The target is an orphan protein from Shewanella.

Target sequence: MLMTPEFATQITRKLMPDEELIAAVLNRPRGIFTCNILSLAEFHYFIQGTRQSLPSVNFSLLEQWLRETIGDRFLADQIAEIEAQDVCFIDKCKLTIPVVESRLLEAYSILELEKQD

Starting nanobody binder, numbered sequentially along its chain: QVQLVESGGGLVQAGGSLRLSCAASGSISRNNAMGWYRQAPGKQRELVATITYLGTTNYADSVKGRFTISRDNAKNTVYLQMNSLKPEDTAVYYCRHYEFLKYGADFYWGQGTQVTVSS

Modelled complex:
């Protein structure tokens, strides 16, 4: 069954400041900067990194944030499965990107169709 | 700004096959998804299939096992292979392009291509 428009709105919403996911970037040449992430779209953008920055996030905190704050149990379960894999952090990020991207696409698709109604 | 050009529609007998193509051009990032929607006369437009830049696919239940979406990232082109076509697949098929942004997404539609499946 497709997600409801209400759920799609919920998981794509901009969060309040006290609901942020706290993460970091390792920026070249040397620096670690705290990042406050206030939406699933911001997380998707963050986790891809850039040519000069590497993302860093605690996967247990990410899972909790997805489950309790974003409110998406399905996505949180997928992240828990990635965290349990015996692979390095960079590979966990590579696995996470398509999962989050697919979830955003599903939500945006639902909201797009609602506008046509 | 993204422009979409669809091709490959036409008339086919039930049980037949068609392959749709949609080429995207313009300001295209690696952070995108593409897909197909369809609209039959008197019905609402519905999602058929999507594919992300990294190759993750999703299909409507009505087309699973019959339709396959794929893409060529070098050409920014998405394809829809439609097999075992039925009269109820008759519709205008629209290409869809999504650019994922930090604070949302930009969306683009093609003009549509007619697919007609005769009994």
């Amino acid at each position: 069954m497709l997600m409801t428009p209400e759920f799609a709105t919920q998981i794509t919403r901009k969060l309040m400041p006290d609901e942020e996911l706290i993460a970091a970037v390792l920026n070249r040449p040397r620096g670690i900067f705290t990042c406050n992430i206030l939406s699933l779209a911001e997380f998707h953008y963050f986790i891809q990194g850039t040519r000069q920055s590497l993302p860093s996030v605690n996967f247990s905190l990410l899972e909790q944030w997805l489950r309790e704050t974003i409110g998406d149990r399905f996505l949180a379960d997928q992240i828990a499965e990635i965290e349990a894999q015996d692979v390095c952090f960079i590979d966990k990020c590579k696995l996470t990107i398509p999962v989050v991207e697919s979830r955003l696409l599903e939500a945006y698709s639902i909201l797009e169709l609602e506008k046509q109604d | 700004q993204v422009q979409l050009v669809e091709s490959g529609g036409g008339l086919v007998q039930a049980g037949g096959s068609l392959r749709l193509s949609c080429a995207a051009s313009g300001s295209i990032s690696r952070n995108n998804a593409m897909g197909w929607y369809r609209q039959a006369p008197g019905k609402q437009r519905e999602l058929v299939a999507t594919i992300t830049y990294l190759g993750t696919t999703n299909y409507a239940d009505s087309v699973k096992g019959r339709f396959t979406i794929s893409r060529d990232n070098a050409k920014n082109t998405v394809y829809l292979q439609m097999n075992s076509l039925k009269p109820e697949d008759t519709a205008v098929y629209y290409c869809r392009h999504y650019e994922f942004l930090k604070y949302g997404a930009d969306f683009y539609w093609g003009q549509g291509t007619q697919v007609t499946v005769s009994s």

However plausible they look, all the structures and binding effects here are computed, not measured.

Q: The first mutant is L54V/F100P. The binder's Leu54, in CDR2, grazes target Ile97, while its Phe100, in CDR3, packs against target His44, Glu101, Leu105 and Tyr108. Might this mutant be expected to bind more poorly?

A: Yes, far poorer binding is expected, and no reliable complex emerges. Proline both removes a broad aromatic surface and constrains the loop, a plausible cause, though the swaps are not separated. The starting design remains the incumbent, the best so far.

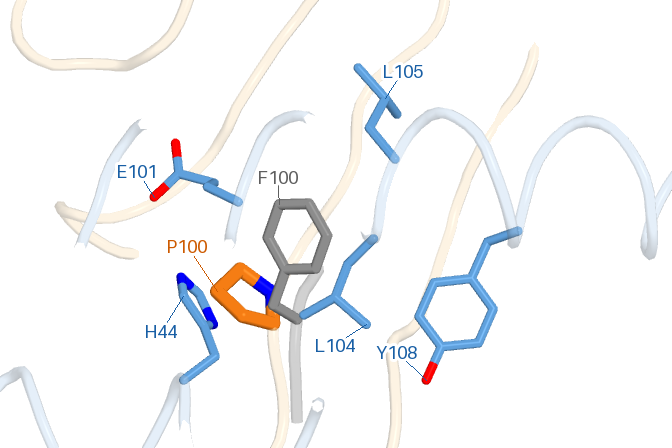
F100P near target His44, Glu101, Leu105 and Tyr108, with the old side chain gray, the new one orange and target residues blue. Each close-up shows one of several predicted models, with close polar atoms joined by dashes; a bond that most other predictions lack is treated as absent in the text.

Q: The binder's Asn58, in CDR2, has no consistent contact with the target. Could N58L weaken the interaction?

A: Unlikely; predicted binding stays similar. Leucine reaches target Glu106, but a nonpolar side chain against an acidic one probably offers little. The incumbent stays.

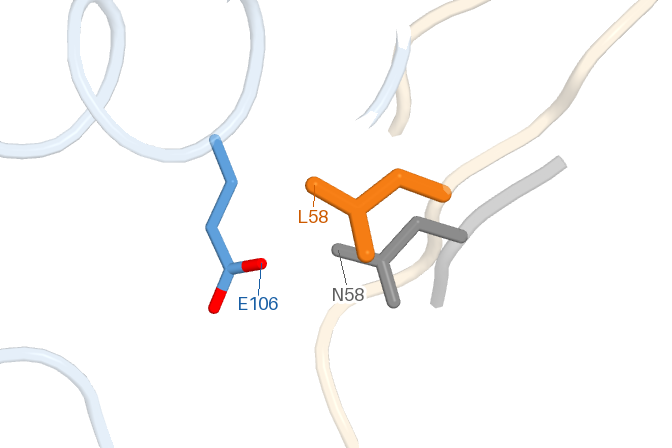
N58L beside target Glu106.

Q: The binder's Ala33, in CDR1, rests on target Leu105, and its Tyr103, in CDR3, on target Glu42. Does A33F/Y103S damage binding?

A: It does; predicted binding suffers badly, and the model cannot place the binder with confidence. Phenylalanine may crowd a space that fits a methyl group, or serine may be too small to replace the tyrosine ring. Neither is kept.

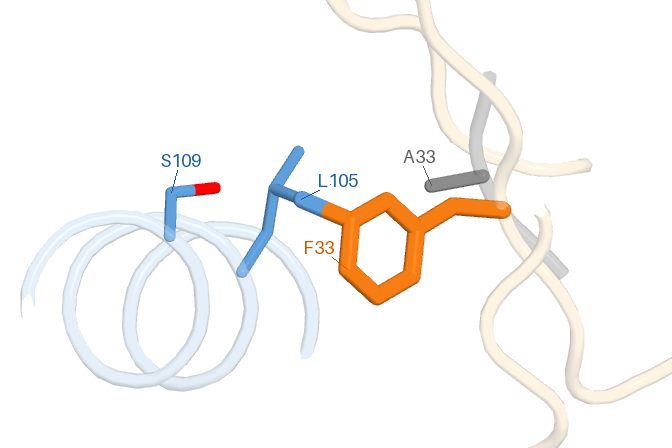
A33F near target Leu105 and Ser109.

Q: F100V/Y103F alters the binder's ring against target His44, Glu101, Leu105 and Tyr108, and its ring against target Glu42. Is this a gain, a loss or neutral?

A: A large predicted loss, without a dependable pose. Valine probably cannot span the patch that phenylalanine covers, although the missing hydroxyl at binder position 103 could also matter. The mutant is dropped.

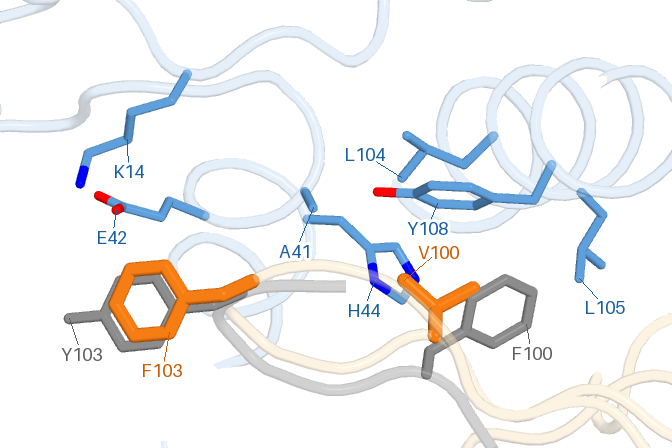
F100V/Y103F with target Glu42, His44, Leu105 and Tyr108.

Q: The binder's Leu54 only brushes target Ile97, and its Asn58 makes no lasting contact. If it carried L54R/N58L, would binding get stronger?

A: Yes, it is predicted to get stronger. Arg54 packs on target Ile97 and Glu101, forms a salt bridge with Glu101 and hydrogen-bonds to Gln48. The binder's Thr52 also gains a hydrogen bond to that glutamate. Leu58 holds no steady contact here and was neutral alone, so the gain likely comes from arginine, whose long stem and positive tip suit neighboring nonpolar and acidic residues. This mutant becomes the incumbent.

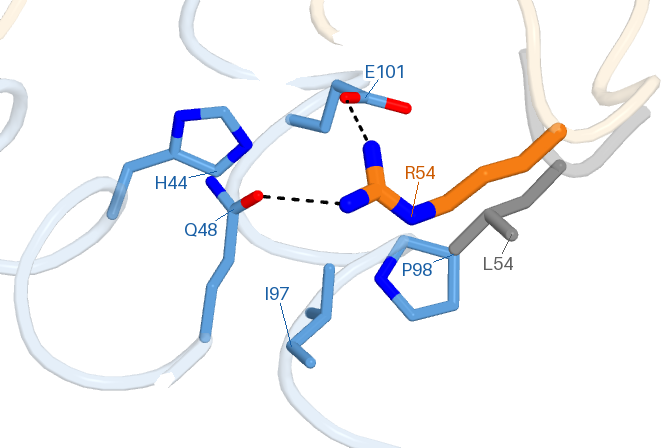
L54R among target Gln48, Ile97 and Glu101.

Q: R54Q/F100R replaces the binder arginine that engages target Gln48, Ile97 and Glu101, and the phenylalanine lying on target His44, Glu101, Leu105 and Tyr108. Might poorer binding be expected?

A: Yes, much poorer, with no trustworthy complex predicted. Glutamine cannot form a salt bridge, and arginine brings charge to a largely nonpolar patch. Either could be responsible, and the incumbent stands.

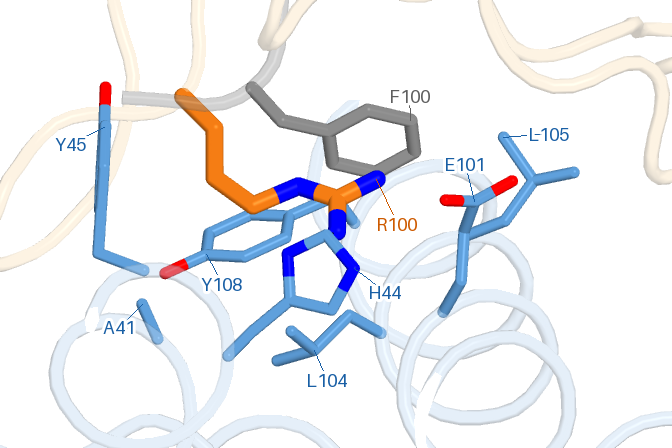
F100R near target His44, Glu101, Leu105 and Tyr108.

Q: The binder's Lys102, in CDR3, packs on target Glu42 and Tyr45 and shares a backbone-to-backbone hydrogen bond with Glu42. Its Arg54 holds target Gln48, Ile97 and Glu101. Could R54L/K102P weaken the interaction?

A: Yes, the prediction is far weaker. Leu54 merely skims target Ile97 and Glu101, and Pro102 keeps only the packing on Tyr45. Losing polar links in two loops at once may explain the drop. Both swaps are discarded.

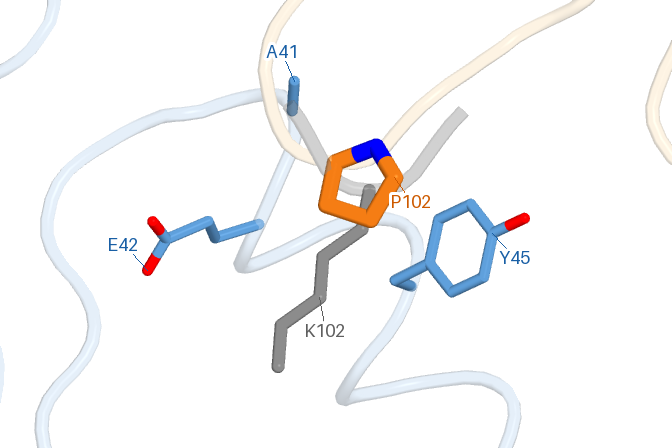
K102P beside target Ala41, Glu42 and Tyr45.

Q: In the incumbent, binder Asn31 of CDR1 lightly touches target His44, Gln48 and Glu101, and binder Leu101 of CDR3 grazes target Ala41. Does N31Y/L101E damage binding?

A: It does; modelled binding suffers. Tyr31 packs on target Gln48, and the binder's new glutamate still only grazes Ala41. Binder Arg45 gains a hydrogen bond to target Gln116, but binder Thr52 loses its bond to target Glu101. That loss, or added negative charge near an acidic surface, may outweigh the gains. The mutant is set aside.

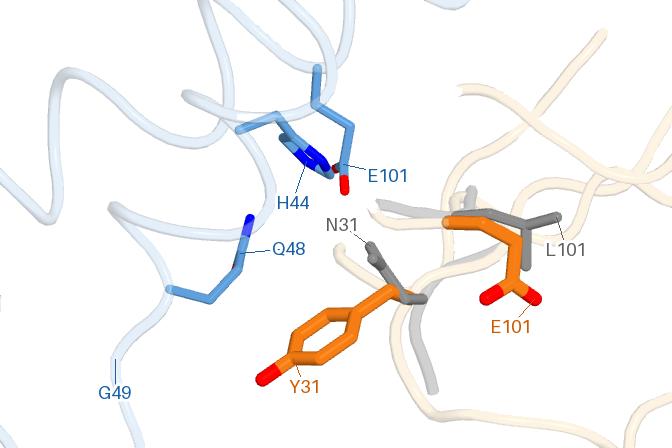
N31Y/L101E with target His44, Gln48 and Glu101.

Q: The binder's Thr52, in CDR2, packs on and hydrogen-bonds to target Glu101, while its Gly104, in CDR3, just reaches target Ala41 and Tyr108. Is T52Y/G104P a gain, a loss or neutral?

A: A large predicted loss, and the binder finds no convincing position. Tyrosine may be too bulky for the threonine's place, and proline may forbid a backbone shape that glycine allows. The incumbent is unchanged.

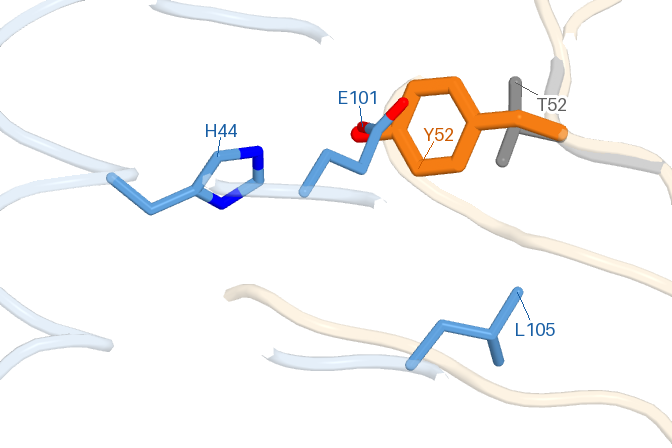
T52Y near target His44, Glu101 and Leu105, with the mutant laid onto the earlier design's pose.

Q: The binder's Lys102 lies against target Glu42 and Tyr45, with a backbone bond to Glu42. With K102P alone, would binding get stronger?

A: No, it is expected to stay about the same. Proline packs on target Tyr45 and this time keeps the backbone bond, presumably through its carbonyl, since it has no amide hydrogen. The lysine seems dispensable, which points to R54L, alone or in combination, as the trouble in R54L/K102P. The incumbent keeps its lysine.

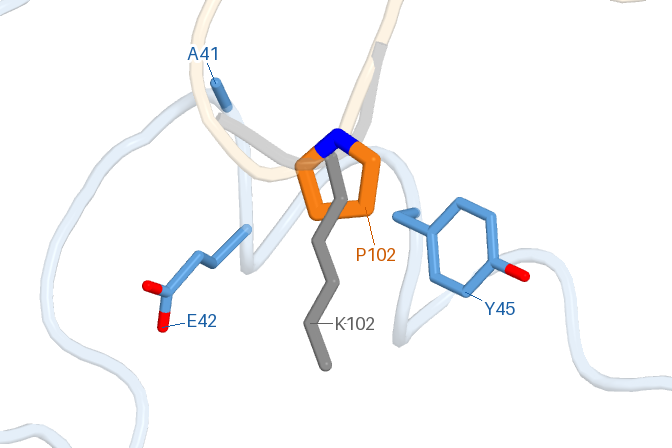
K102P with target Ala41, Glu42 and Tyr45.

Q: The binder's Gly104 makes only glancing contact with target Ala41 and Tyr108. Might G104A be expected to bind more poorly?

A: Yes, poorer binding is expected. Alanine touches the same residues just as lightly, and binder Tyr98 even gains packing on target Tyr108, so the contacts do not explain the loss. The loop may need glycine's backbone freedom, which would also fit the result for T52Y/G104P. Glycine stays.

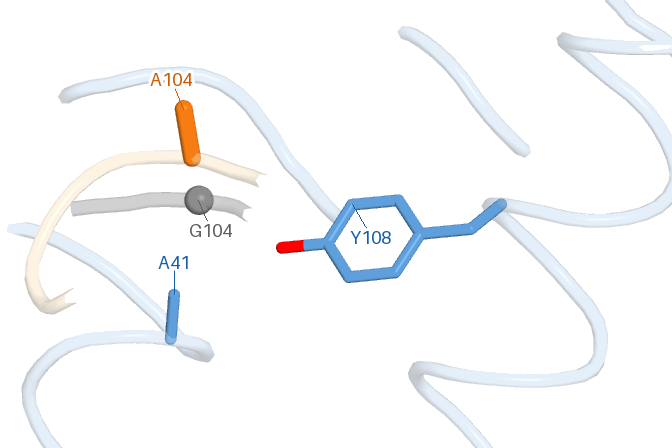
G104A near target Ala41 and Tyr108.

Q: The binder's Phe107, in CDR3, packs on target Tyr108 and Glu112, and its Arg54 engages target Gln48, Ile97 and Glu101. Could R54L/F107W weaken the interaction?

A: Yes, it likely does in the model. Trp107 packs on target Glu112 and hydrogen-bonds to it but leaves Tyr108. Leu54 again only skims target Ile97 and Glu101. The lost salt bridge is a recurring suspect, though tryptophan's own effect is unresolved. Neither swap is adopted.

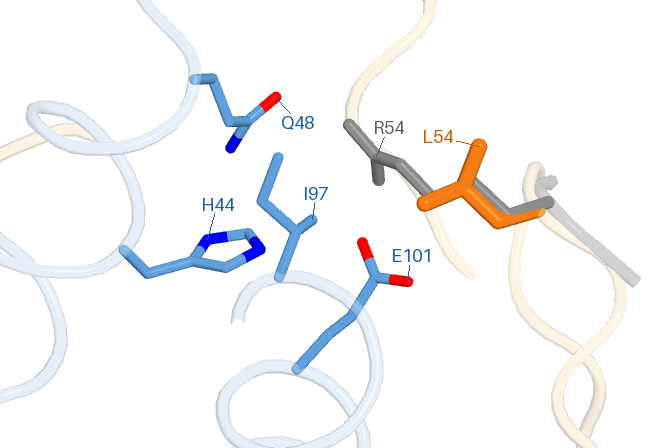
R54L with target Gln48, Ile97 and Glu101.

Q: Binder Phe100 covers target His44, Glu101, Leu105 and Tyr108, and binder Leu101 brushes target Ala41. Does F100R/L101G damage binding?

A: It does, severely, and no credible complex is predicted. Glycine may loosen the loop, but every mutant lacking Phe100 has lost its pose. Each carries a second swap, so the need for this ring remains an inference. The incumbent holds.

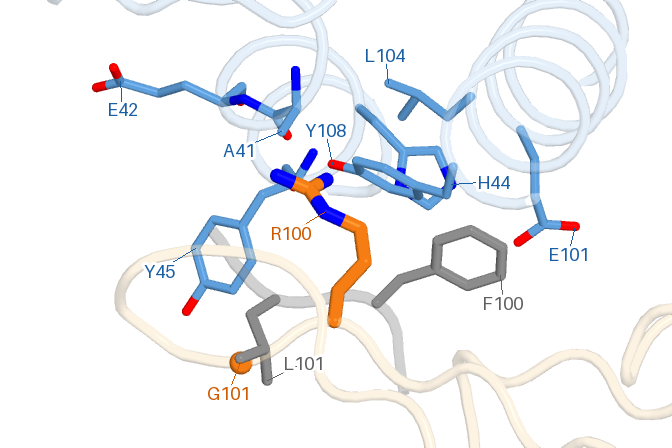
F100R/L101G near target Ala41, His44, Glu101 and Tyr108, with the mutant superimposed on the earlier design's pose.

Q: The binder's Thr57, in CDR2, has no stable target contact, and its Lys102 meets target Glu42 and Tyr45. Is T57I/K102L a gain, a loss or neutral?

A: A predicted loss. Ile57 still makes no stable contact, Leu102 preserves the packing and the backbone bond, and binder Arg54 adds packing on target Gln48. These contacts leave the decline unexplained. Since proline is tolerated at binder position 102, lost charge alone is an unlikely reason. The mutant is not kept.

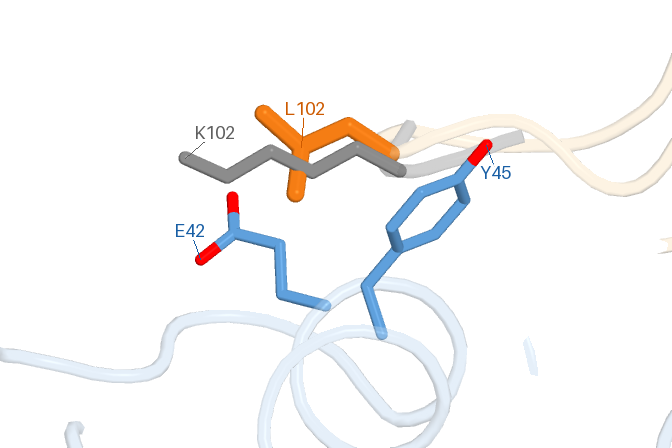
K102L beside target Glu42 and Tyr45.

Q: The binder's Thr56, in CDR2, sits at the edge of contact with target Pro98. With T56I, would binding get stronger?

A: Yes, stronger binding is predicted. Isoleucine packs on target Pro98 and Ser102, its larger nonpolar surface probably suiting the proline ring. In the binder's framework, Tyr37 and Leu47 now pack on target Ser109, and Tyr37 shifts its hydrogen bond to that serine's backbone. Binder Ala33 loses target Leu105, and binder Arg54 its bond to target Gln48. This mutant is the new incumbent.

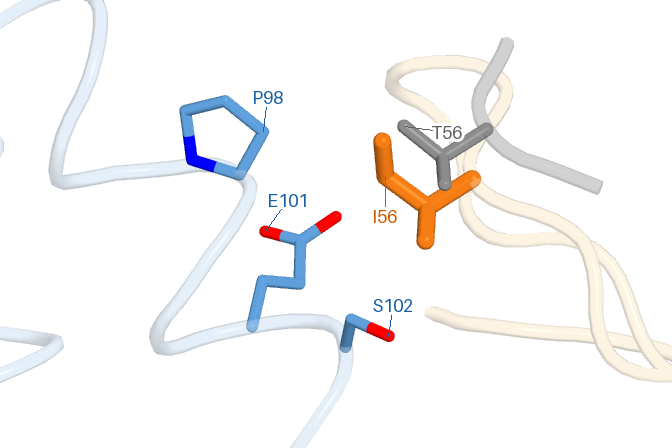
T56I with target Pro98, Glu101 and Ser102.

Q: The binder's Thr52 now packs on target Glu101 and Leu105 and hydrogen-bonds to Glu101. Might T52N be expected to bind more poorly?

A: Yes, far more poorly in the prediction. Asparagine keeps both links to target Glu101 but loses Leu105. Binder Arg54 loses its salt bridge and packing with target Glu101, and binder Ile56 leaves target Ser102. Added packing by the binder's Tyr98, Phe100 and Tyr103 does not compensate. Threonine's compact, branched shape probably helps seat CDR2, and it is retained.

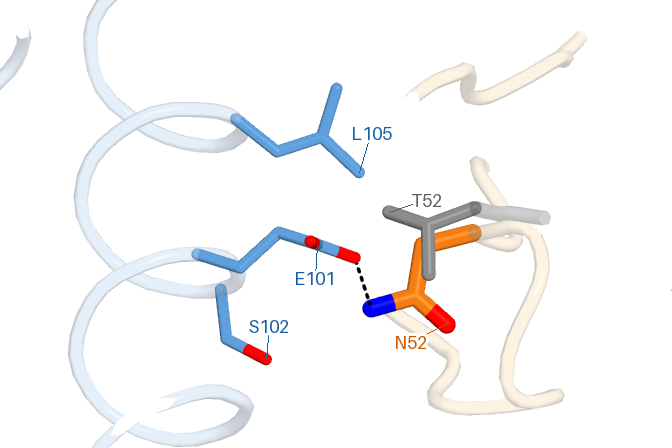
T52N among target Glu101, Ser102 and Leu105.

Q: The binder's Tyr98, in CDR3, packs on target Tyr108 and Ser109 and hydrogen-bonds to Ser109. Its Lys102 contacts target Glu42 and Tyr45. Could Y98L/K102R weaken the interaction?

A: Unlikely; it is predicted to strengthen it greatly. Arg102 keeps the packing and backbone bond and adds a salt bridge to target Glu42, while Leu98 packs only on target Tyr108. Binder Phe100 gains packing on target Glu101 and Leu104, and framework Trp109 on target Glu112. Arginine's broad charged tip may meet the acid better than lysine's, and the smaller leucine may let its neighbors settle closer. The credit cannot be divided, and both swaps enter the incumbent.

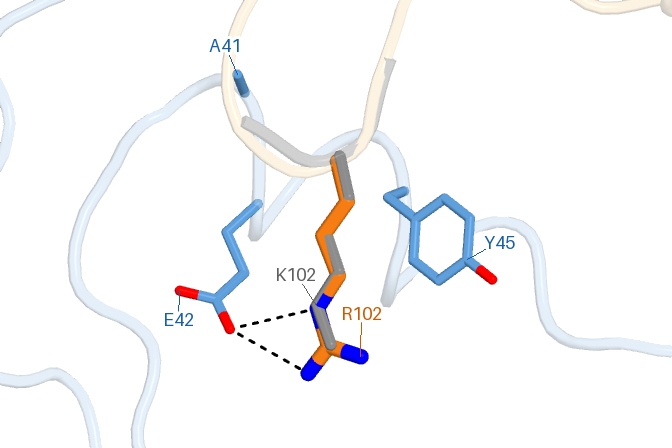
K102R beside target Ala41, Glu42 and Tyr45.

Q: The binder's Phe107 lies against target Tyr108 and Glu112. Does F107L damage binding?

A: It doesn't; computed binding is stable. Leucine keeps target Glu112 and gives up Tyr108, suggesting that an aromatic ring is not essential here. With no gain, the incumbent keeps phenylalanine.

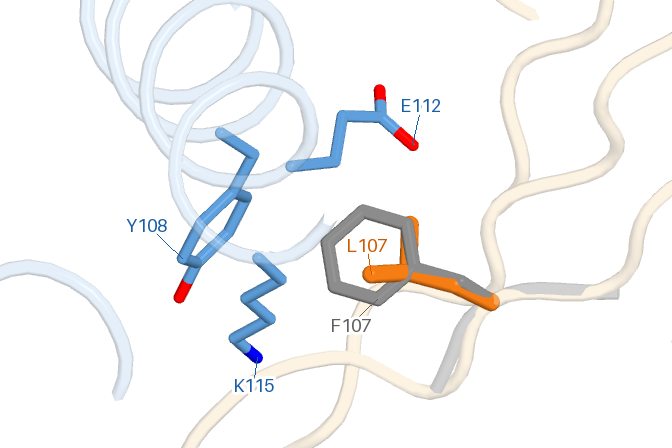
F107L near target Tyr108, Glu112 and Lys115.

Q: The binder's Arg30, in CDR1, makes no sustained contact with the target. Is R30S a gain, a loss or neutral?

A: Neutral, by prediction. Serine makes no sustained contact either, and binder Trp109 loses its packing on target Gln116 at little apparent cost. Position 30 probably lies outside the interface, and the swap is not carried forward.

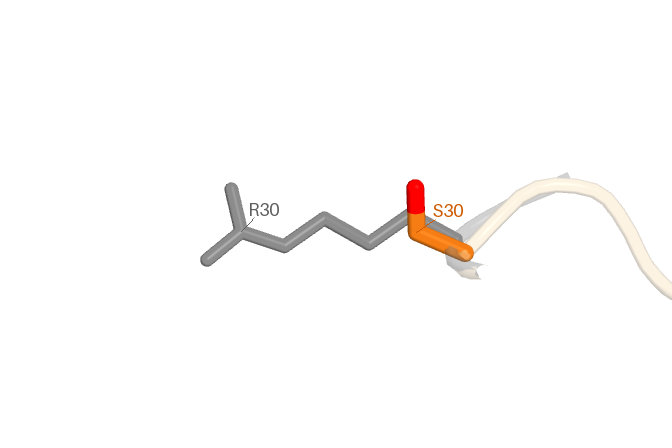
R30S, with no target residue close enough to be drawn.

The best design overall carries L54R/T56I/N58L/Y98L/K102R. It is predicted to bind far better than the start, with a confidently modelled interface.

Final sequence: QVQLVESGGGLVQAGGSLRLSCAASGSISRNNAMGWYRQAPGKQRELVATITYRGITLYADSVKGRFTISRDNAKNTVYLQMNSLKPEDTAVYYCRHLEFLRYGADFYWGQGTQVTVSS

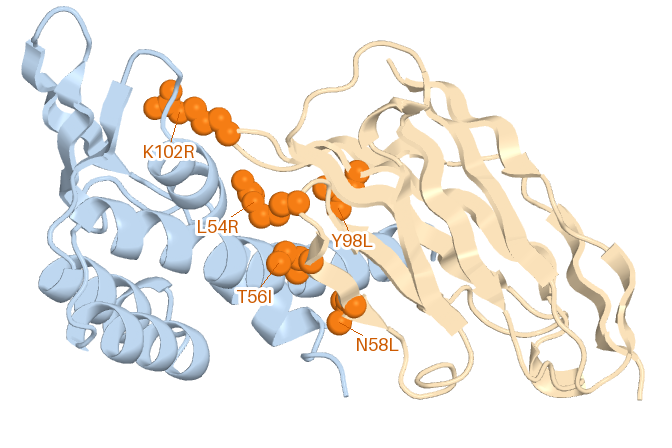
The whole final complex, with the target pale blue, the binder pale orange and side chains that differ from the start as orange spheres.

The predictions favor a binder that covers the target's helical face with nonpolar side chains and meets its glutamates with arginines. At the center, they favor phenylalanine at binder position 100, lying on target His44, Glu101, Leu104, Leu105 and Tyr108. Around it, binder Arg54 pairs with target Glu101, Arg102 with Glu42, and the untested Arg96 with Glu112.

In CDR2, the favored residues are a small threonine at 52, which bonds to target Glu101 while touching Leu105, and isoleucine at 56 against target Pro98 and Ser102. Binder Leu58 ends up on target Leu2, Leu105 and Glu106, though it brings no predicted gain alone. In CDR3, glycine is preferred at 104, leucine at 98 does well alongside Arg102, and either phenylalanine or leucine serves at 107. The binder's framework contributes too, with Tyr37, Arg45, Leu47 and Trp109 lining the target from Ser109 to Gln116.

The predictions argue against replacing the binder's Phe100, Arg54, Thr52 or Gly104. Less firmly, because these come only from paired swaps, they argue against bulk at binder position 33 and an acid at binder position 101.